Interviewer: What is the target?

Designer: A Sel1 repeat-containing protein from Acinetobacter, possibly just one domain of it. The site is a mostly helical surface with both charged and hydrophobic patches. All structures and binding effects here are computed, and none is measured.

Interviewer: The target sequence is: MNFKKATDDAEHLYSAGVITVQTQMDYRSGIQQLETAAKAGHAKAAMFLSQLYQQGFRVERDSMKAQYWENYVYQIA

The starting antibody Fv is: VH: EVKLVESGGGLVQPGGSLTLSCATSGFTRRYREFYWVRQTPEKRLEWVAYINSAETYTYYSDAVKGRFTISRDNAKNTLFLQMSRLKSEDTAVYYCARDPLWALDYWGQGTSVTVSS VL: DVVMTQTPLSLPVSLGDQASISCRSSQSPNFPPGYNFVHWYLQKPGQSPKLLIYKISNRESGVPDRFSGSGSGTDFTLKISRVEAEDLGVYFCSQYTGDYSVTFGGGTKLEIK

Here is the predicted structure of the unmutated complex.
Amino acid sequence: MNFKKATDDAEHLYSAGVITVQTQMDYRSGIQQLETAAKAGHAKAAMFLSQLYQQGFRVERDSMKAQYWENYVYQIA
Amino acid sequence: EVKLVESGGGLVQPGGSLTLSCATSGFTRRYREFYWVRQTPEKRLEWVAYINSAETYTYYSDAVKGRFTISRDNAKNTLFLQMSRLKSEDTAVYYCARDPLWALDYWGQGTSVTVSS
Amino acid sequence: DVVMTQTPLSLPVSLGDQASISCRSSQSPNFPPGYNFVHWYLQKPGQSPKLLIYKISNRESGVPDRFSGSGSGTDFTLKISRVEAEDLGVYFCSQYTGDYSVTFGGGTKLEIK
């Protein structure tokens, strides 16, 4: 039974990714952690990524990527 | 249909204990993060406790930290708030509410807790 | 601590009037990025709060288009273009204030004068 472990991994990646993106100079690994969590079904990770691209925070602003991650949230819902 | 129903409120003396329940239904597995939020007699809303879907993270407001415990039984789709060392300032209507994406999109009807000697 | 201040505390109106409710945050929200996770709730008499507007300007399902939200930075506004009797109650704004903390405004009571 690995469902609880996989869910815990996604929660850990989300939490670590948010902290890294908001506080670290080397933030790119945090973005990758958020992407991994989002692809594993973590909806808040996907919405956080949408907001990063919407605002251009730590990434170049990209409305198409922002929309992709927002739509991705609702597809996995 | 999404639904939240709180129960377990009542009249309690200071220093007493009480456990609230919240029956949940109609939620998908991904959107099962919840808060307890209370409304004081002055009608102010205050968050109390948070639990994520996996039960790996729980968080508490400073007002209740160390006295209240949030938990869940996912097999029964039920949330709990165990309250201990109750004070008069804990008097409120207690709501459970769903938090899928940093918004409280569904609230129960509330259960009233009165702490009075 | 982040405080959200609502004005006015009480807003008496006649049916058909436009109503405007203000919410000011003591600090710009820093979680999640973008400052747009500010929401509005309506608590009708005898009921629990219900989500009305999410992320500043998005109407929840079933909310009439006479409701609109706007704002940026620390200043947010809810407008009702033509008040109806079903709109009466107490309006609360909210935001997430980091990690898992949620703060609410003190409420604005919309009532018939």

How do they meet?

Designer: Numbering is sequential along each chain, and residues not marked heavy or light are the target's. Heavy CDR-H2 reaches E11, heavy E33 and heavy D99 form salt bridges with K44, and heavy CDR-H3 packs around A43 and M47. Light CDR-L1 covers F48.

Interviewer: In the first round, how does the heavy N52→S variant fare against the target?

Designer: Far better, the predictions say, so it becomes the working design. Serine keeps this CDR-H2 position's hydrogen bond to E11. The backbones of heavy S53 and heavy A54 now bond to E11 too, heavy T56 bonds to D8, and heavy E33 no longer sits near E11's like charge. The shorter side chain probably lets the loop settle closer.

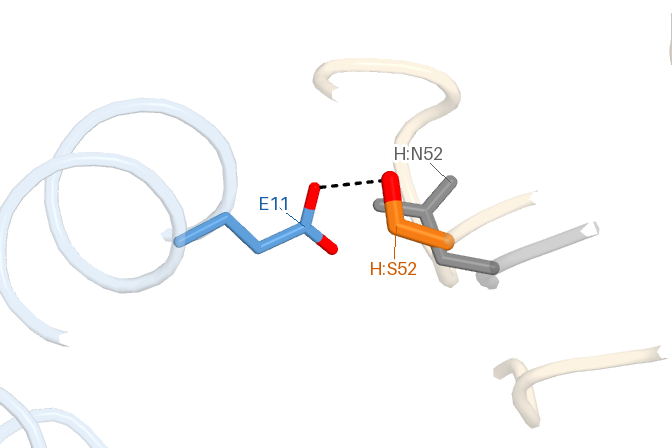
Heavy N52→S beside E11, with the old side chain gray, the new one orange and target residues blue. The close-ups each come from a single predicted structure, whose polar contacts are dashed; the text goes by what most predictions agree on, which may be fewer bonds.

Interviewer: Imagine the working design with light D99→H. How would affinity compare?

Designer: Lower, as modelled. This CDR-L3 aspartate hydrogen-bonds to Y14, whereas histidine rests against S15 and V18. Three CDR-H2 bonds to E11 also vanish, so the Y14 bond may help position the whole binder.

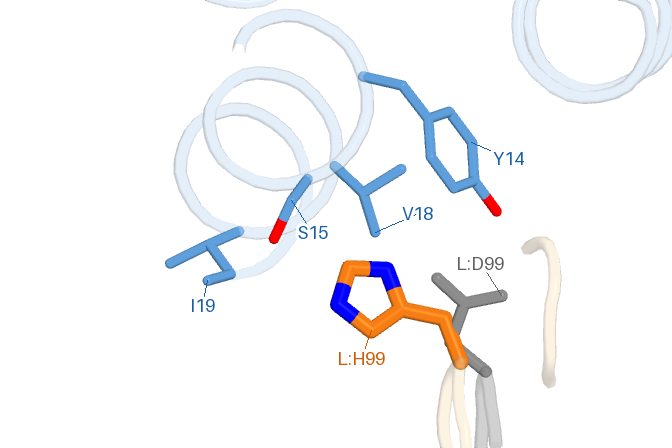
Light D99→H with Y14, S15, V18 and I19.

Interviewer: Does heavy T56→G/heavy D99→L/light G34→L improve or spoil binding?

Designer: It is predicted to spoil it badly, and no reliable pose emerges. Glycine lacks the hydroxyl heavy T56 offers D8 and E11, and leucine cannot replace heavy D99's salt bridge to K44. Light G34 only grazed Q55. The blame can't be divided.

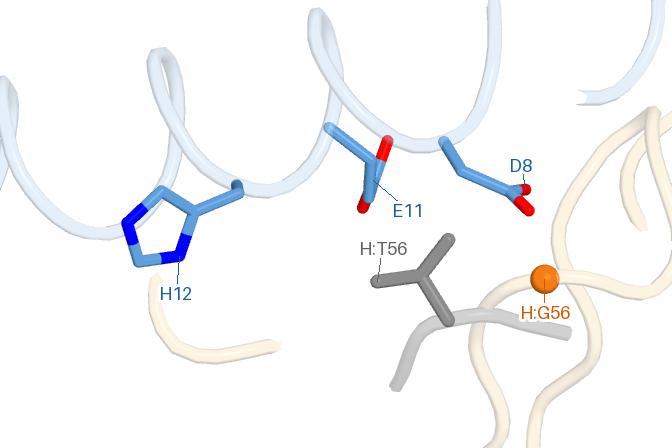
Heavy T56→G with D8, E11 and H12.

Interviewer: Better or worse with heavy E55→D/light P33→K/light Y100→V?

Designer: Much worse, by prediction. Light P33 lies against F48, L52 and F57, and lysine keeps only F57. A charge plausibly suits that hydrophobic patch poorly, though it isn't tested alone. The other two positions had little contact to lose.

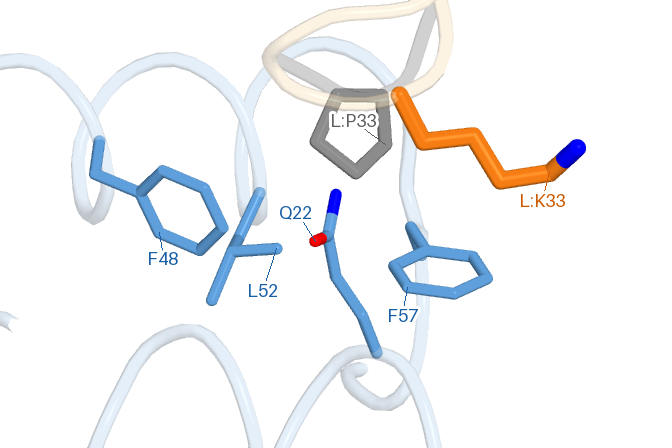
Light P33→K with Q22, F48, L52 and F57.

Interviewer: What happens to affinity with heavy S53→E?

Designer: The computed affinity falls. Glutamate packs against T7, but the backbone bond to E11 goes, as do those from heavy S52, heavy A54 and heavy T56. A new salt bridge from heavy E55 to K4 doesn't compensate. Another acid near E11 may push the loop away.

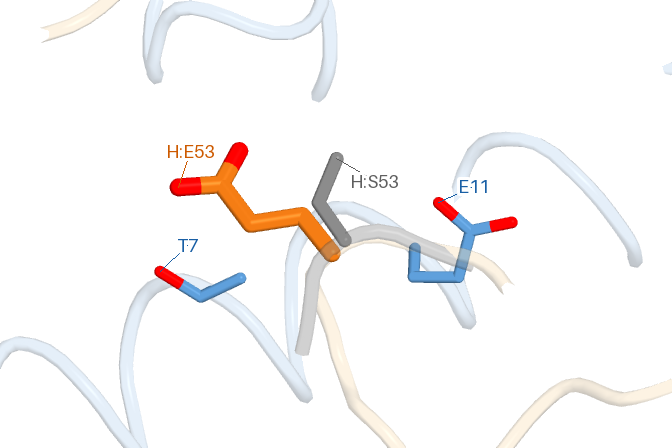
Heavy S53→E with T7 and E11.

Interviewer: Does light D99→F help or harm?

Designer: It is expected to harm binding. The ring finds V18 and I19 but gives up the Y14 bond, and CDR-H2 loses the same E11 bonds as with histidine. Hydrophobic contact seems a poor trade here.

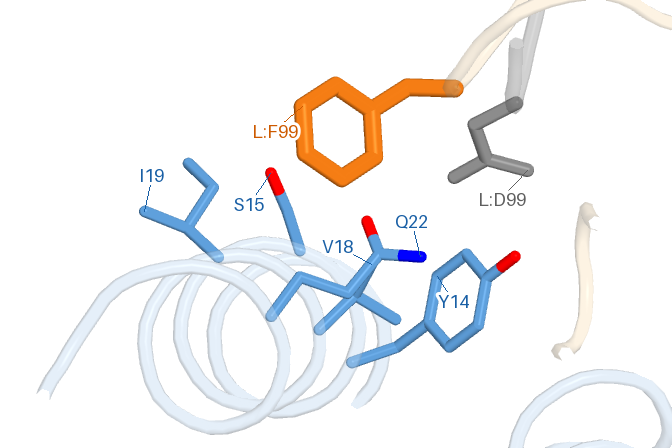
Light D99→F with Y14, S15, V18, I19 and Q22.

Interviewer: Is heavy R29→I/heavy T56→H/light P33→S better or worse?

Designer: Far worse in the prediction, with no trustworthy pose. The original residues touched A77, the D8 and E11 patch, and the F48 patch, respectively. The earlier round that lost the pose also replaced heavy T56, which is suggestive but doesn't isolate it.

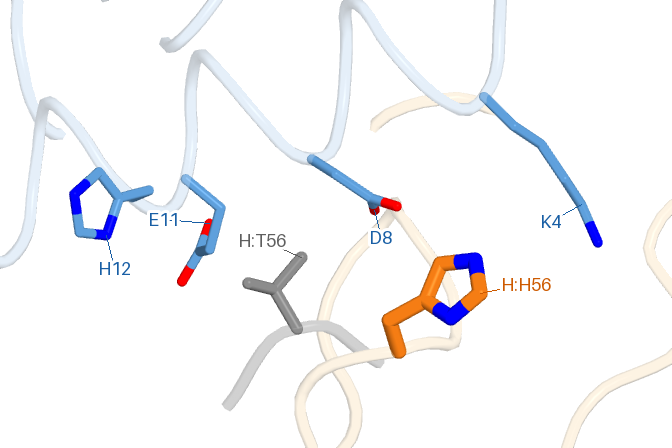
Heavy T56→H with K4, D8, E11 and H12.

Interviewer: Suppose we take heavy W102→Y/light P32→L/light D99→M. How does affinity compare?

Designer: Predicted affinity is lower. In CDR-H3, tyrosine bonds to Y14 and keeps K44, but loses tryptophan's packing on M47 and F48. Leucine retains proline's contacts, while methionine spreads across Y14, S15, V18 and I19 without aspartate's hydrogen bond. The pose shifts and E11 bonds are lost, with no single mutation clearly responsible.

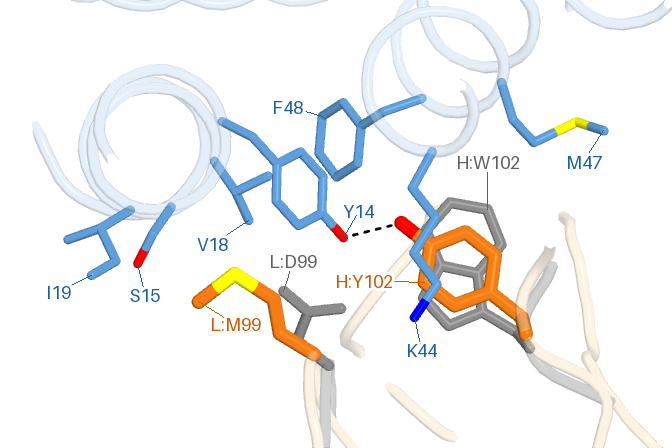
Heavy W102→Y and light D99→M with Y14, S15, V18, I19, K44, M47 and F48.

Interviewer: Does heavy A54→G improve or spoil things?

Designer: Neither, it seems, in the model, so alanine stays. Glycine gives up the T7 packing and the backbone bond to E11, and heavy T56 loses contacts too. The contacts don't explain why that costs so little.

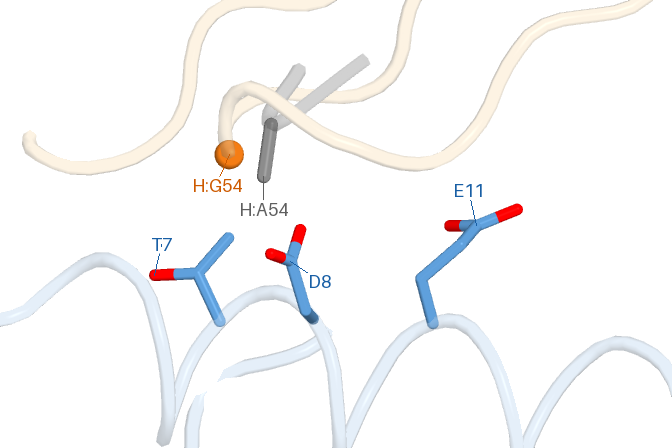
Heavy A54→G with T7, D8 and E11.

Interviewer: Does binding get better or worse with heavy L101→V/light G34→L/light D99→E?

Designer: Far better, the predictions indicate, and all three enter the working design. Valine keeps A43, K44 and M47 and adds V73. Leucine packs against F48 and Q51, where glycine had no side chain to offer. Glutamate preserves the Y14 bond. Light P32 also moves from F48 and Q51 to F57, gaining a backbone bond to Q22. This round alone can't apportion the credit.

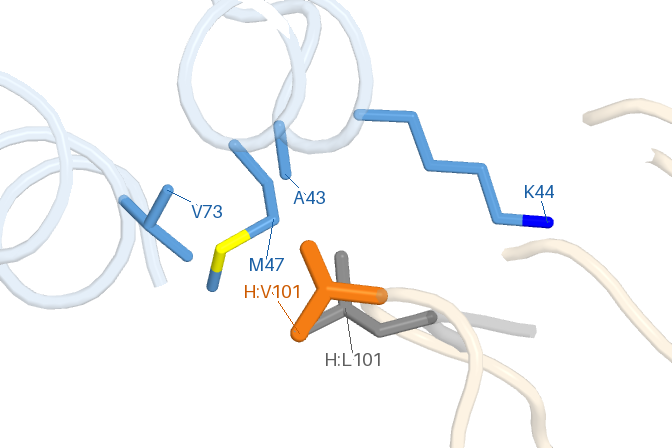
Heavy L101→V with A43, K44, M47 and V73.

Interviewer: Picture that design with heavy R29→Y/heavy R30→F/light Y100→D. What of its affinity?

Designer: Lower, by computation. In CDR-H1, tyrosine trades A77 for F3, and phenylalanine cannot make arginine's hydrogen bond to the A40 backbone. Light position 100 has no lasting contact either way, but neighbouring light E99 loses its Y14 bond. Either lost bond could matter.

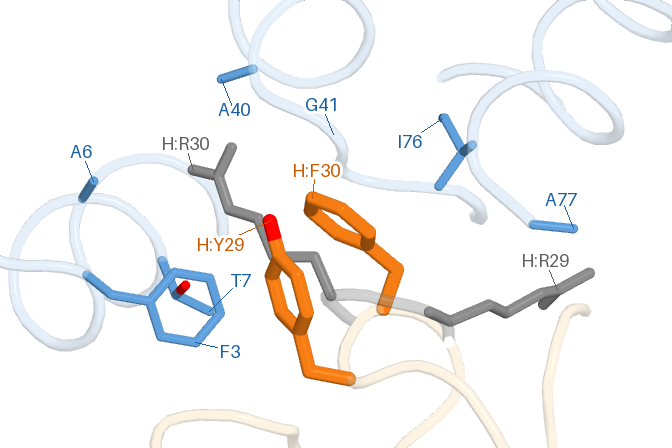
Heavy R30→F and heavy R29→Y with F3, A6, T7, A40, G41, I76 and A77.

Interviewer: Would heavy R29→S/heavy V101→T/light Y35→L help or harm?

Designer: The model says it harms. Serine lets go of A77, and threonine, shaped like valine but more polar, loses V73. Light position 35 still just brushes Q55, yet CDR-L1 sheds contacts with Q22, L52 and Q55. Several small losses may add up.

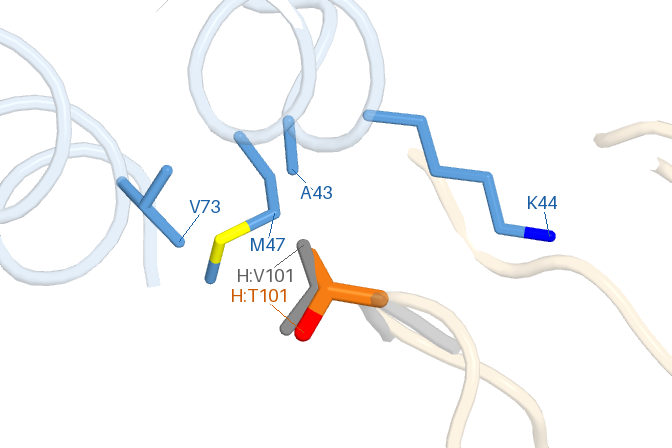
Heavy V101→T with A43, K44, M47 and V73.

Interviewer: Better or worse with heavy R30→I/heavy Y50→E/heavy V101→F?

Designer: Predicted to be much worse. Isoleucine exchanges the A40 bond for packing on F3, and glutamate loses tyrosine's faint touch on K44. Phenylalanine meets the same four residues as valine, but CDR-H2 loses bonds to E11 and K4. Bulk or added charge might be displacing the binder.

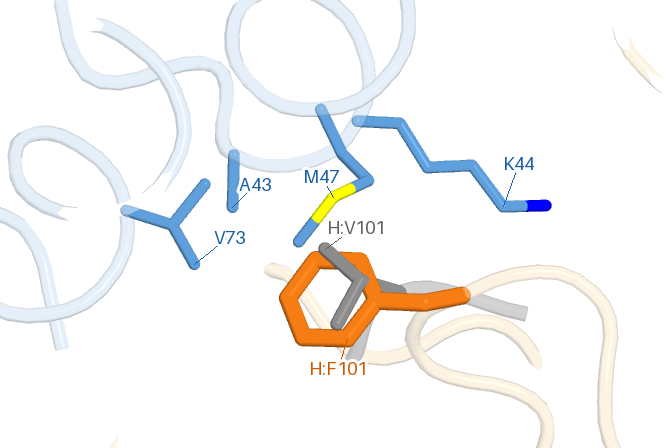
Heavy V101→F with A43, K44, M47 and V73.

Interviewer: How would affinity compare with heavy Y31→N/heavy A54→G/light P33→N?

Designer: It is modelled as lower. Heavy N31 bonds to the G41 and A43 backbones but surrenders tyrosine's packing on T7, A10, G41 and H42. Light N33 replaces proline's broad packing with a backbone bond to Q55. Glycine loses K4, T7 and D8, though it was tolerated earlier. The new bonds apparently don't repay the lost packing.

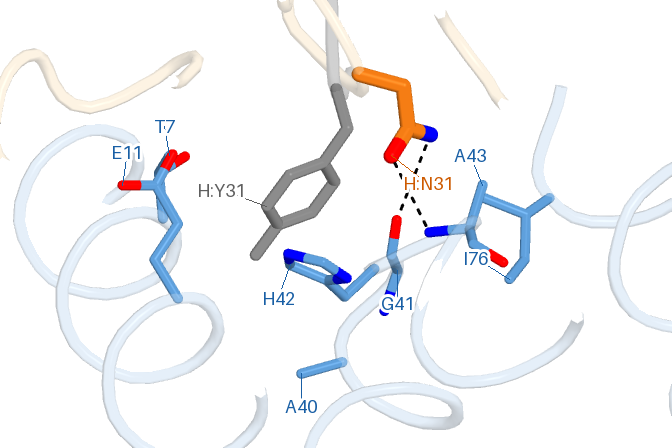
Heavy Y31→N with T7, E11, A40, G41, H42, A43 and I76.

Interviewer: Does going back with heavy V101→L improve or spoil binding?

Designer: It spoils the predicted binding, which isolates a benefit from valine. Leucine touches the same four residues, but the salt bridge from light K55 to E70 disappears. Perhaps the smaller side chain lets the light chain sit closer.

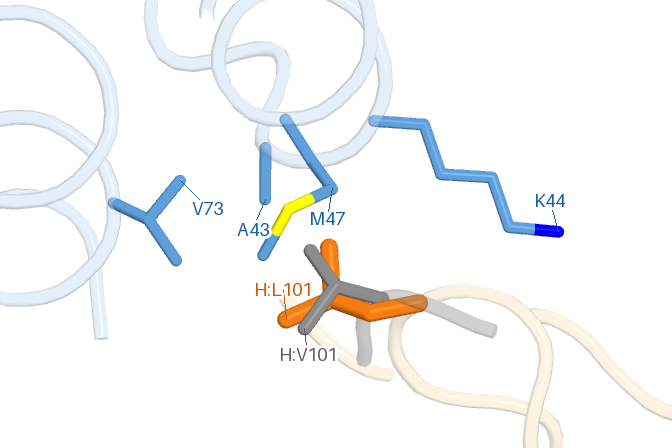
Heavy V101→L with A43, K44, M47 and V73.

Interviewer: Is light E99→F better or worse?

Designer: Far worse, by prediction. Phenylalanine leaves Y14 for V18 and F48, and two CDR-H2 backbone bonds to E11 go. Only aspartate and glutamate have made the Y14 bond from here, which suggests the position needs an acid.

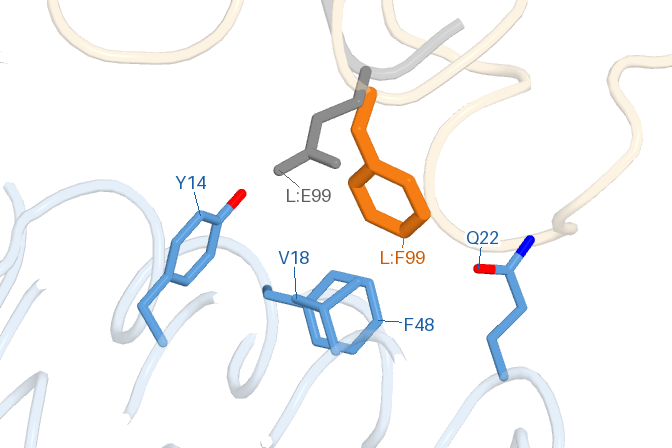
Light E99→F with Y14, V18, Q22 and F48.

Interviewer: Imagine only heavy A54→S. Where does affinity land?

Designer: Roughly unchanged in the model, so alanine remains. Serine keeps alanine's contacts and adds hydrogen bonds to D8 and E11, while heavy T56 loses contacts with both. The changes may cancel.

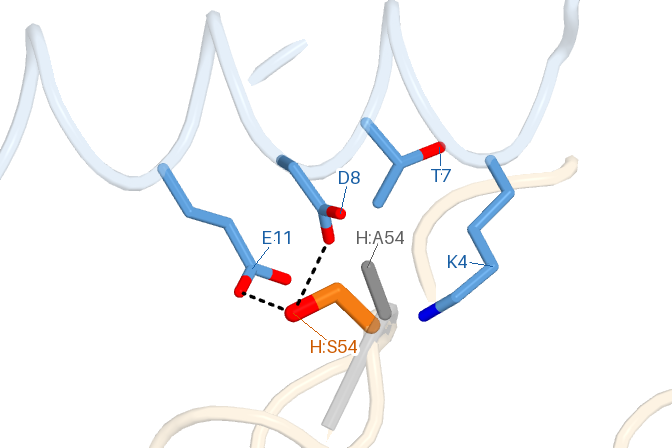
Heavy A54→S with K4, T7, D8 and E11.

Interviewer: Does heavy R30→E/light F31→Y/light Y100→P improve or spoil it?

Designer: It is predicted to spoil it severely. Glutamate loses the A40 bond, and tyrosine keeps Q22 but leaves V18 and F48, where a hydroxyl may be unwelcome. Proline makes no lasting contact, and three CDR-H2 bonds to E11 go. The cause can't be narrowed to one mutation.

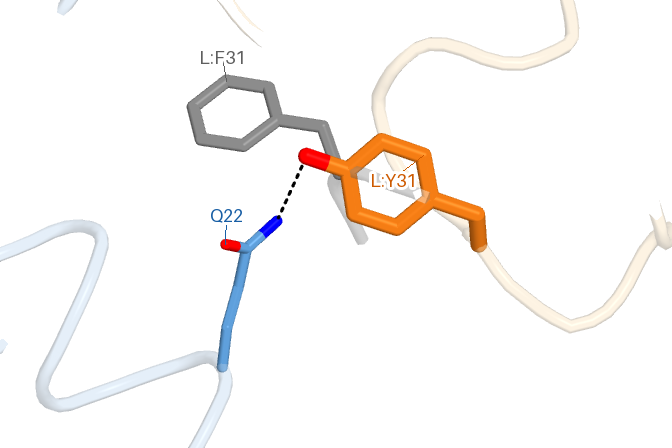
Light F31→Y with Q22, the old binder laid onto the new pose.

Interviewer: Which design is best overall?

Designer: The one carrying heavy N52→S/heavy L101→V/light G34→L/light D99→E. It is predicted to bind far better than the start, with a confidently modelled interface.

Its sequence is: VH: EVKLVESGGGLVQPGGSLTLSCATSGFTRRYREFYWVRQTPEKRLEWVAYISSAETYTYYSDAVKGRFTISRDNAKNTLFLQMSRLKSEDTAVYYCARDPVWALDYWGQGTSVTVSS VL: DVVMTQTPLSLPVSLGDQASISCRSSQSPNFPPLYNFVHWYLQKPGQSPKLLIYKISNRESGVPDRFSGSGSGTDFTLKISRVEAEDLGVYFCSQYTGEYSVTFGGGTKLEIK

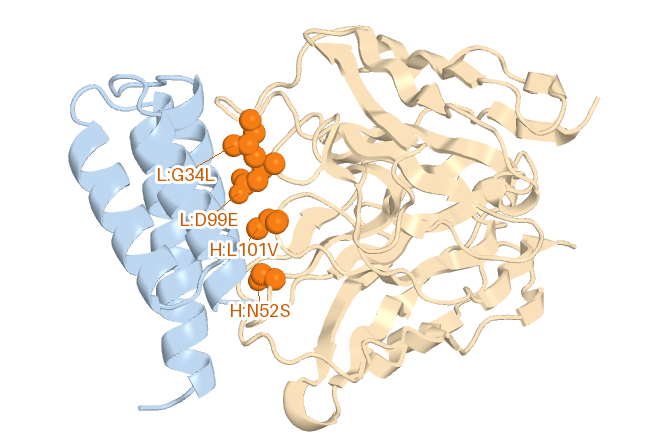
The final complex, with the target pale blue, the binder pale orange and side chains that differ from the start as orange spheres.

Interviewer: So what does this target want from a binder?

Designer: The predictions favor a close-fitting CDR-H2 around D8 and E11, with serine at heavy 52 and 53 and a small residue at heavy 54. They also favor an acid at light 99 for Y14, and valine over leucine at heavy 101.

The best design also keeps heavy T56 on D8 and E11, heavy E33 and heavy D99 against K44, and heavy R30 on the A40 backbone. Heavy Y31 and heavy W102 supply aromatic packing, and nonpolar light F31, light P33 and light L34 cover F48. The evidence for these is weaker, since none was changed alone.

The predictions argue against an acid at heavy 53, a ring at light 99, and new contacts gained at the expense of the hydrogen bonds around E11.